# Fitting a minibinder to a TetR transcriptional regulator

How can a small protein grip a surface where aromatic rings and glycines lie among charged side chains? Covering nonpolar atoms is generally favorable, but any polar group that loses its water needs a new partner. This is the problem posed by a largely helical site on a TetR transcriptional regulator from Burkholderiales.

Target sequence: MARPRTFDEDVVIARAAEVFGRIGYNACSVDDLVEATALHRGSLYKAFGSKRGLFERVLDQALVGEWYRDPAVLDLLITALRELAPTDLPIAARCRDALQAYGEHAAELLGARLLDHLPTHDSNKE

Starting 65-residue minibinder: LLAAYLRRLRRFRRRHPIRRADDYDPFIAEIIASGASEEEIDELMRILEDDPDYPRNGRPPRRRQ

Structure prediction before any mutation:
């Protein structure tokens, strides 16, 4: 029997989001995504077109509702700003729209998230 | 089938400057539009990514024999 699989795109996108947010966009290989999503490489390409296409879907799913309350979404936005926005106008526009909708303290929002990664914050405290 | 896709890959490389992995996106889109199976795409990508000339995002593959 072949591997007949119907996968849940939302679950796949969420697992990819975790990897992109943790290790970054450029450092993330398609092999990393295959491992994280449990999909064959061909399935990823047919569903999403490319690593970039998958990341675009990750942003689309992440930037909904009160996205600014989710540290994982902040990490994705930082990744997008750092690694894609300088040369990818559609990604840059998407990032810009989300941050403008948040308002005048957007830079403080992202800066606070970056600082939360510092080990001297006693990461065992919540 | 795979051999035909490999010939198209070689032709694509000769005609298009490849500076990063995303530059292959039009080729992959063309292969998908041609009806390539998931298995054929998977094998093409494995061959493509094993090529020493494949653009890496800052890291070369570890190929120690």

All structures and binding effects here come from computation, with no laboratory measurement. Each variant mutates the binder and is compared with the baseline, the best design so far. Mutations carry forward only when a variant becomes the new baseline.

## 1. I41D

In helix 3, binder I41 rests against target G42, Y45 and K46. What happens when it becomes aspartate?

Prediction: The modelled interface deteriorates sharply, and the binder has no reliable placement. The likely cause is the cost of burying a carboxylate where a hydrocarbon side chain fits.

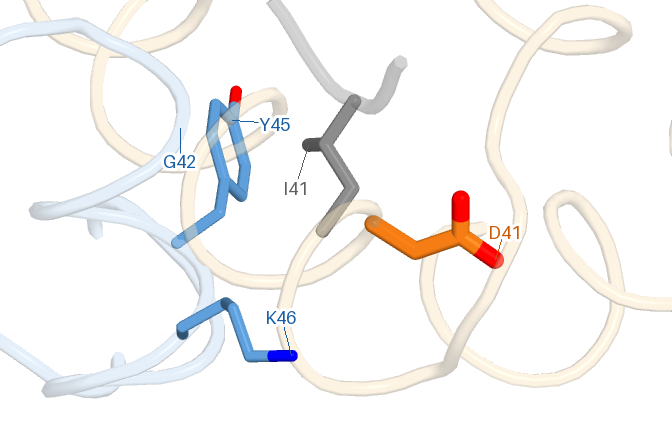
I41D laid onto the baseline pose, with the old side chain gray, the new one orange, and target G42, Y45 and K46 blue. In every panel, a dashed line is a polar contact in that particular model; the text follows the consensus of the predictions, so the two can differ.

## 2. D22L/R46W

Binder D22, in helix 2, grazes target Y25, while binder R46, in helix 3, lies near the like charge of target R41. How do hydrophobic replacements fare?

Prediction: Predicted affinity is far lower. No dependable pose emerges, so any relief of repulsion appears outweighed, though neither mutation can be singled out.

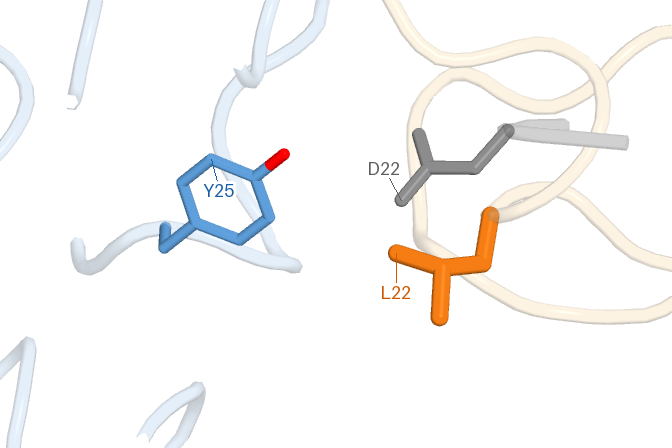
D22L overlaid on the baseline pose beside target Y25.

## 3. I41L

Does leucine, an isomer of isoleucine, change how binder position 41 serves against target G42, Y45 and K46?

Prediction: Predicted affinity is about the same, and I41 stays. Leucine packs only against target K46, yet is tolerated where aspartate is not, suggesting that aliphatic character matters more than exact branching.

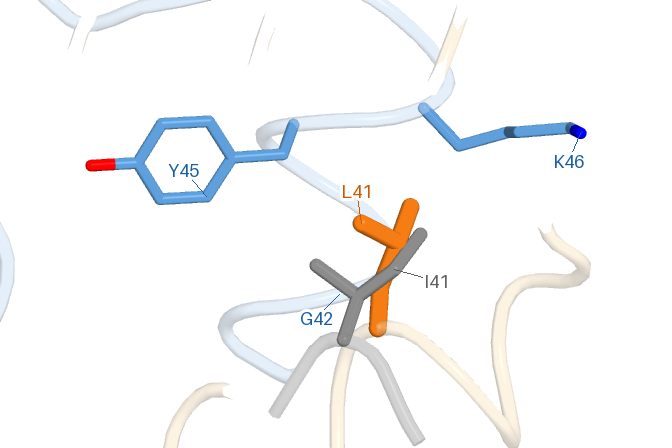
I41L with target G42, Y45 and K46.

## 4. S34L/A36L

Binder S34, in helix 2, has no lasting target contact, and loop residue A36 hydrogen-bonds through its backbone to target K46. What does leucine at both positions do?

Prediction: The modelled interface improves greatly, making this the new baseline. L34 still lacks a steady contact and L36 only brushes target K46. Elsewhere, binder I32, R46 and E49 gain packing against target G49, R41 and V30, respectively. The benefit may be indirect, through how the helices settle, and cannot be assigned to either leucine alone.

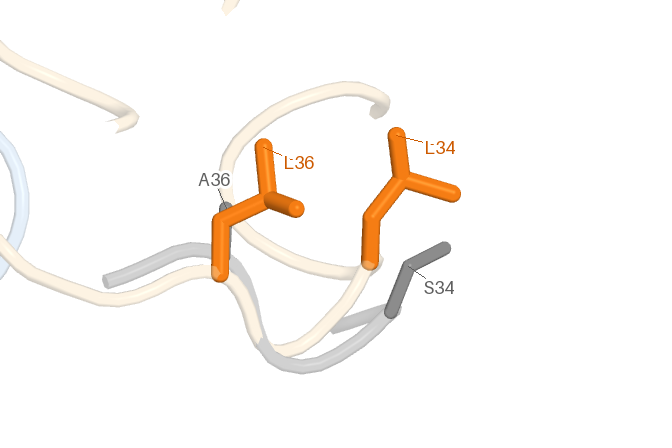
S34L and A36L, with no target residue near enough to draw.

## 5. E38Q

Binder E38, in helix 3, lies against target G42, S43 and K46 and hydrogen-bonds to S43. What follows when its acid becomes an amide?

Prediction: Predicted affinity is much lower. Q38 keeps the hydrogen bond but now packs against target H40 and G42. Binder D42 replaces binder R46 in packing against target R41, and binder R62 leaves target D31. Negative charge near target K46 may help position the helix.

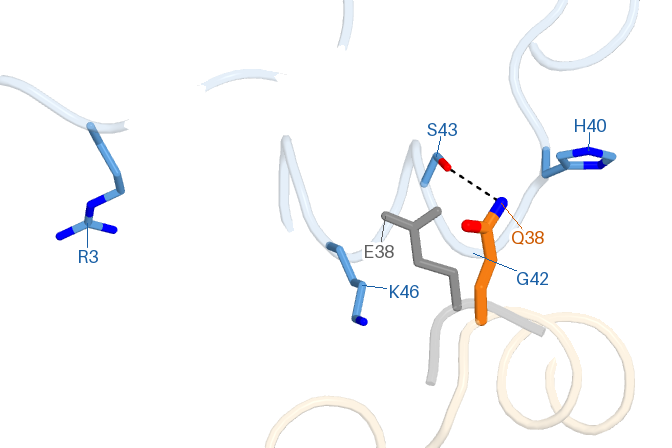
E38Q among target R3, H40, G42, S43 and K46.

## 6. I41Y/D42W

In this baseline, binder I41 contacts target G42 and K46, and its neighbor D42 hydrogen-bonds to the backbone of target R41 and G42. How does the site respond to two aromatic rings?

Prediction: There is a severe deterioration of the modelled interface, with no trustworthy pose. The rings probably crowd the close approach to the target backbone, though their separate effects are unknown.

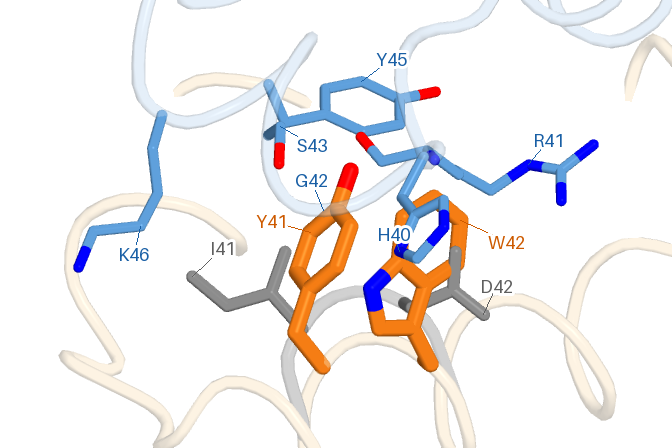
I41Y/D42W laid onto the baseline pose, with target H40, R41, G42, S43, Y45 and K46.

## 7. D22L/N57T

Binder D22 now packs against target Y25 and hydrogen-bonds to it. Binder loop residue N57 contacts target N26 and bonds to its backbone. What comes of substituting leucine and threonine?

Prediction: This pair gives far lower predicted affinity. L22 leans on target R52, and T57 only skims target N26 and K51. Binder D25 gains a hydrogen bond to target S50, while binder E49 and R62 part from target D31. Losing the original hydrogen bonds plausibly hurts, but neither mutation is tested alone.

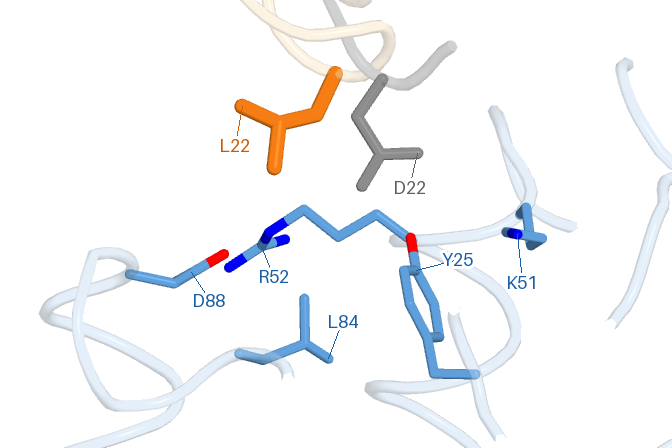
D22L with target Y25, K51, R52, L84 and D88.

## 8. E38D

Aspartate keeps the charge of binder E38 but is one methylene shorter. What does that mean beside target G42, S43 and K46?

Prediction: The modelled interface deteriorates greatly. D38 still bonds to target S43 and even forms a salt bridge with target K46, but stops packing against target G42 and S43. Binder D42 and N57 lose hydrogen bonds to the backbone of target R41 and N26, respectively. A shorter reach may pull the binder out of register, so charge alone seems insufficient.

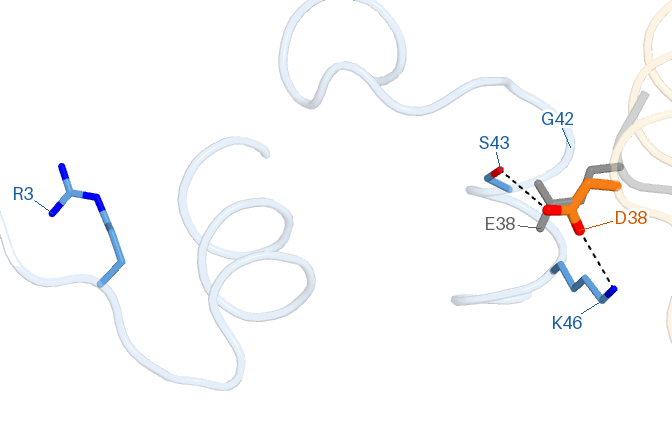
E38D beside target R3, G42, S43 and K46.

## 9. E49A

Binder E49, in helix 3, packs against target V30 and R41, forms a salt bridge with that arginine and hydrogen-bonds to target Y45. It also sits near the like charge of target D31. What is the net effect of alanine?

Prediction: Predicted affinity is lower. A49 scarcely reaches target R41, and binder E38 and N57 lose packing with target G42 and N26, respectively. Glutamate's partnerships apparently outweigh the repulsion.

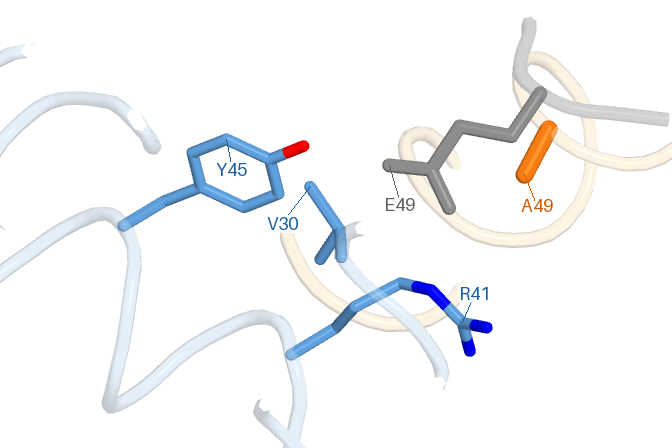
E49A with target V30, R41 and Y45.

## 10. E38W/N57A

Binder E38 engages target G42, S43 and K46, and binder N57 engages target N26. What if the first grows and the second shrinks?

Prediction: The result is much lower predicted affinity. W38 packs against target S43 and K46, and A57 against target N26, but neither keeps its hydrogen bond. Binder I41 also loses packing with target G42. Nonpolar contact seems a poor substitute, although the two effects cannot be separated.

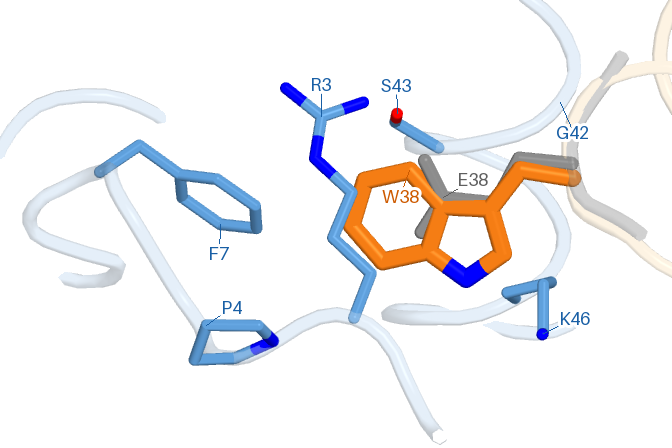
E38W among target R3, P4, F7, G42, S43 and K46.

## 11. I32V

Binder I32, in helix 2, covers target Y45 and G49. Does removing one carbon matter?

Prediction: The modelled interface deteriorates. V32 retains target Y45 but loses G49, and binder R46 no longer packs against target R41. Valine is probably too short to span the patch.

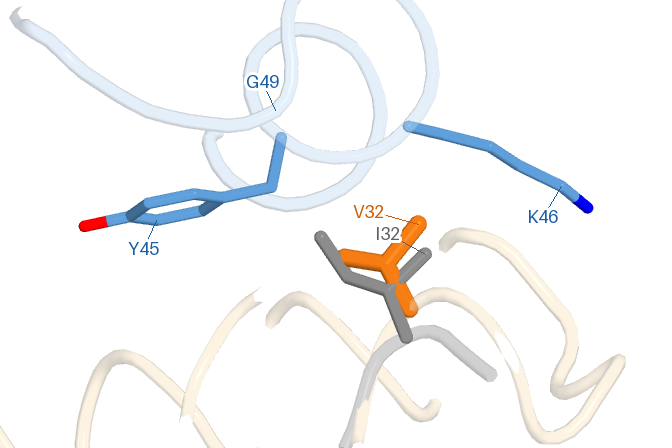
I32V next to target Y45, K46 and G49.

## 12. D25L/R62K

Binder D25, in helix 2, lightly touches target S50 and R52, while binder loop residue R62 rests on target D31. How do leucine and lysine compare?

Prediction: Predicted affinity is far lower, and the binder's position becomes uncertain. Leucine may suit its polar surroundings poorly, or lysine may not replace arginine's broad guanidinium group. This variant cannot distinguish the two.

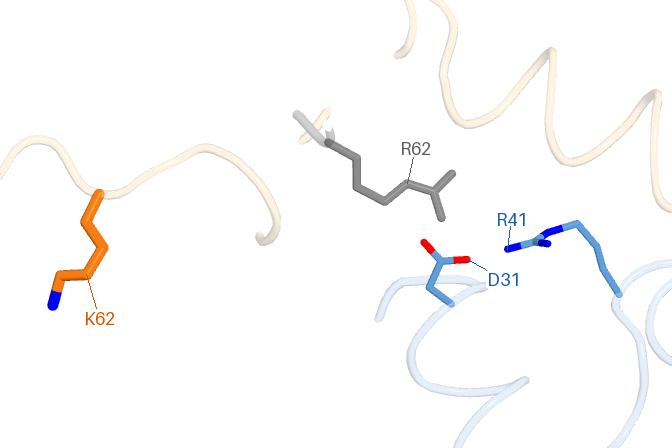
R62K superimposed on the baseline pose, with target D31 and R41.

## 13. E49I

Binder E49 contacts target V30, R41 and Y45. What does isoleucine, with more nonpolar surface than alanine, do here?

Prediction: The modelled interface deteriorates steeply. I49 keeps only target V30, while binder N57 and R62 lose their contacts with target N26 and D31, respectively. Together with E49A, this suggests that the salt bridge and hydrogen bond matter, and that branched bulk adds a further cost.

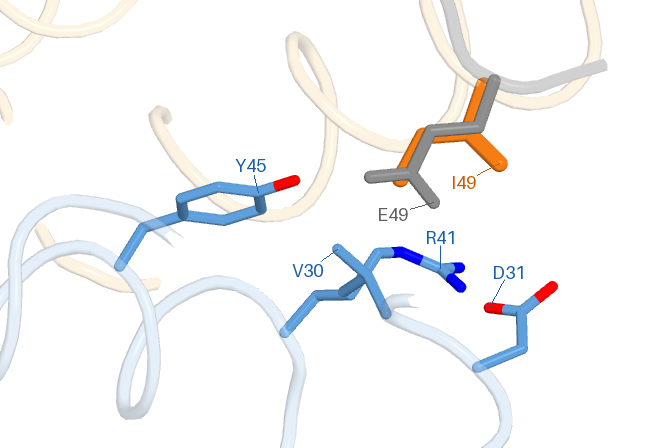
E49I with target V30, D31, R41 and Y45.

## 14. D25N

Binder D25 makes only glancing contact with target S50 and R52. What happens when it loses its charge but stays polar?

Prediction: Predicted affinity is higher, and D25N joins the baseline. N25 touches the same residues just as lightly, and binder N57 loses packing against target N26. These contacts do not explain the gain.

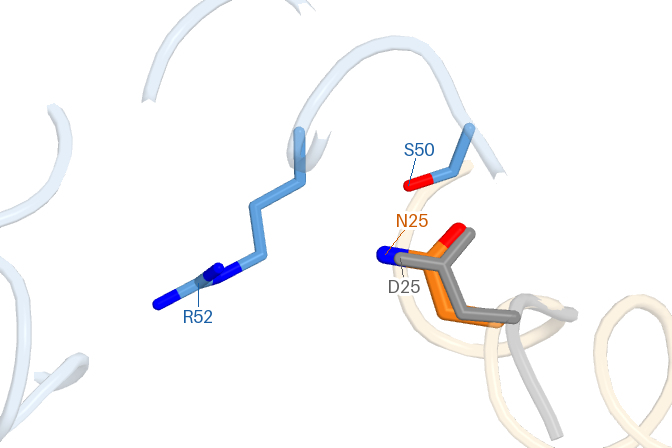
D25N near target S50 and R52.

## 15. L36I

In the current baseline, binder L36 hydrogen-bonds through its backbone to target K46. Does moving its side-chain branch make a difference?

Prediction: Predicted affinity is essentially unchanged, so L36 remains. I36 merely grazes target K46, which suggests that the backbone bond contributes little.

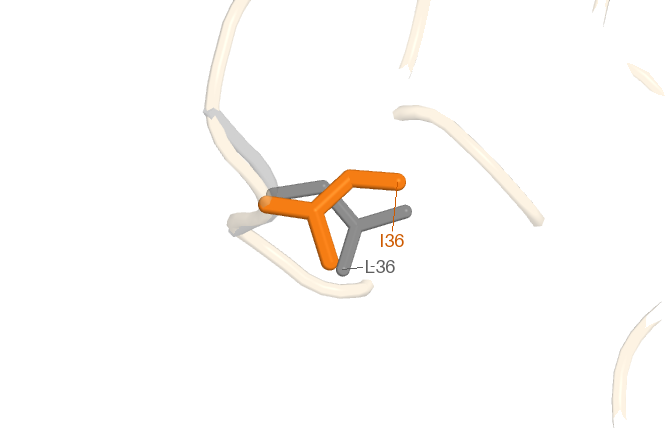
L36I, with no target residue within drawing range.

## 16. D42T

Binder D42 hydrogen-bonds to the backbone of target R41 and G42. How does threonine's hydroxyl compare with the carboxylate?

Prediction: The modelled interface holds about level, and D42 stays. T42 keeps the bond to target G42 and packs against target R41, perhaps trading a polar contact for packing of similar worth.

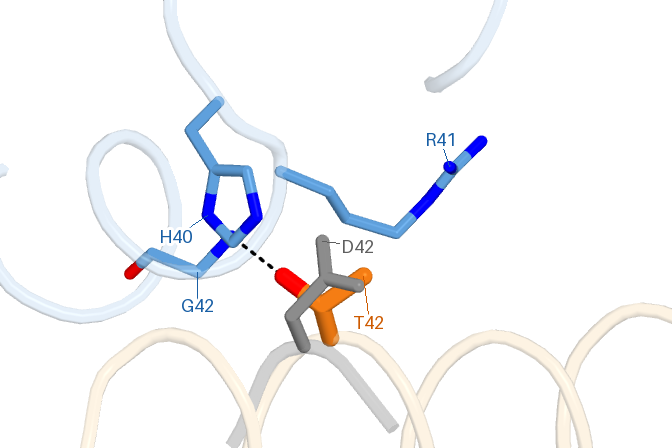
D42T alongside target H40, R41 and G42.

## 17. R20L

Binder loop residue R20 only just reaches target N26, E83 and T87. What is the effect of leucine?

Prediction: Predicted affinity is much lower, with no convincing bound arrangement. Such light contacts hardly explain so large a loss, though attraction to target E83 or support for the loop may be involved.

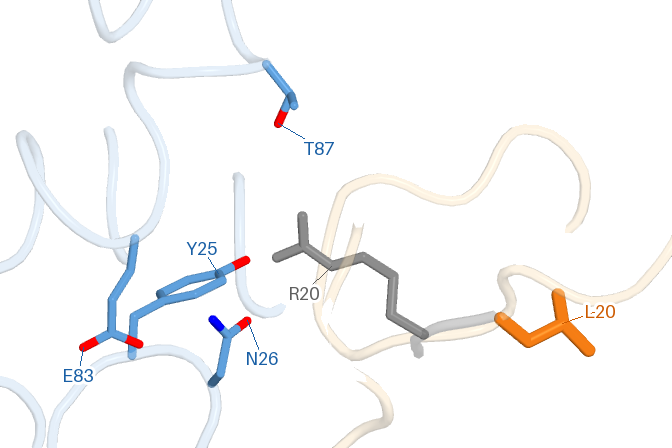
R20L placed on the baseline pose, with target Y25, N26, E83 and T87.

## 18. I28A

Binder I28, in helix 2, presses against target Y45. What follows from trimming it to a methyl group?

Prediction: The modelled interface deteriorates drastically, and no pose is well supported. Alanine probably leaves a gap beside the ring, and may also loosen the binder's own core.

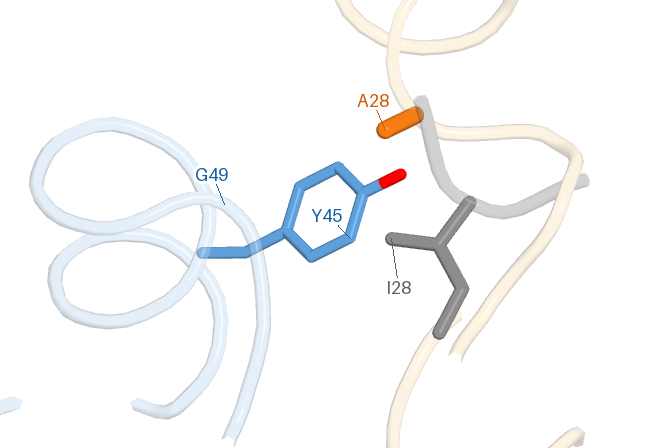
I28A overlaid on the baseline pose, with target Y45 and G49.

## 19. I32L

Binder I32 spans target Y45 and G49. What does leucine, equal in size but differently branched, do there?

Prediction: The modelled interface improves, and this variant becomes the baseline. L32 contacts the same residues, so new partners do not explain the gain. Given the loss with valine, bulk farther from the backbone may fit this patch better.

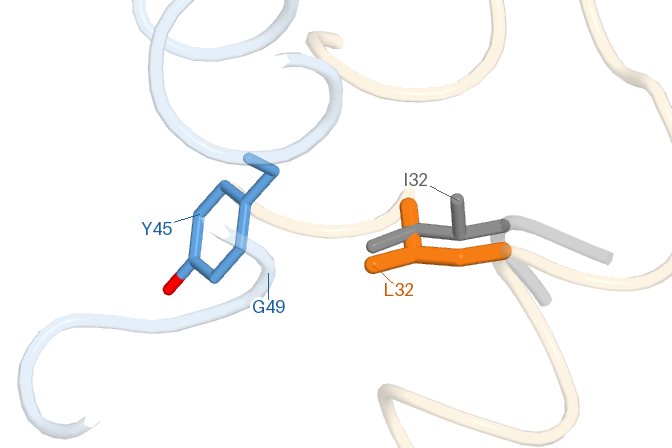
I32L against target Y45 and G49.

## What this target wants from a binder

The best design overall is S34L/A36L/D25N/I32L, with a confidently modelled interface and far higher predicted affinity than the start.

Final sequence: LLAAYLRRLRRFRRRHPIRRADDYNPFIAEILALGLSEEEIDELMRILEDDPDYPRNGRPPRRRQ

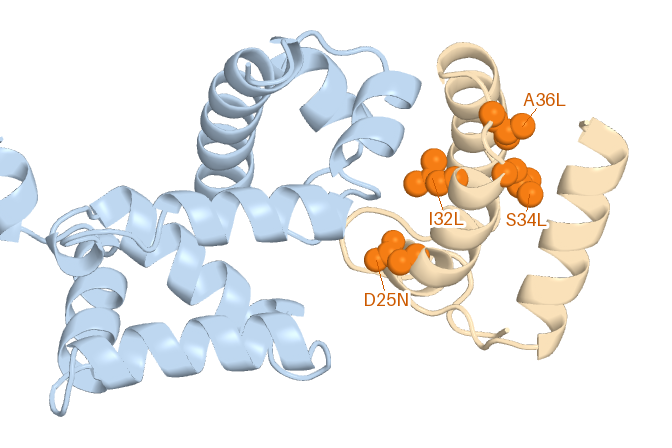
The whole final complex, with the target pale blue, the binder pale orange and side chains that differ from the start as orange spheres.

The predictions favor a hydrophobic cluster around target Y45, formed by binder I28, L32, I41 and M45, the last never varied. Position 28 appears to need more bulk than alanine, position 32 prefers leucine to isoleucine to valine, and position 41 accepts isoleucine or leucine but not aspartate.

Around this cluster, they favor polar groups with suitable reach. Binder E38 meets target G42, S43 and K46, apparently needing both length and charge. Binder E49 pairs with target R41 and Y45 despite a nearby acid. At binder position 42, aspartate or threonine can bond to the target backbone. In the final model, binder R20 hydrogen-bonds to target N26 and T87, and binder D22 to target Y25. At the margins, the predictions prefer binder N25 and the L34/L36 pair, for less certain reasons.

The predictions argue against shrinking or charging the cluster, and against hydrophobic replacements for binder R20 or E49. Aromatics at binder positions 41 and 42, and replacements for binder D22, R46, N57 or R62, also look unfavorable, though that evidence comes only from paired mutations.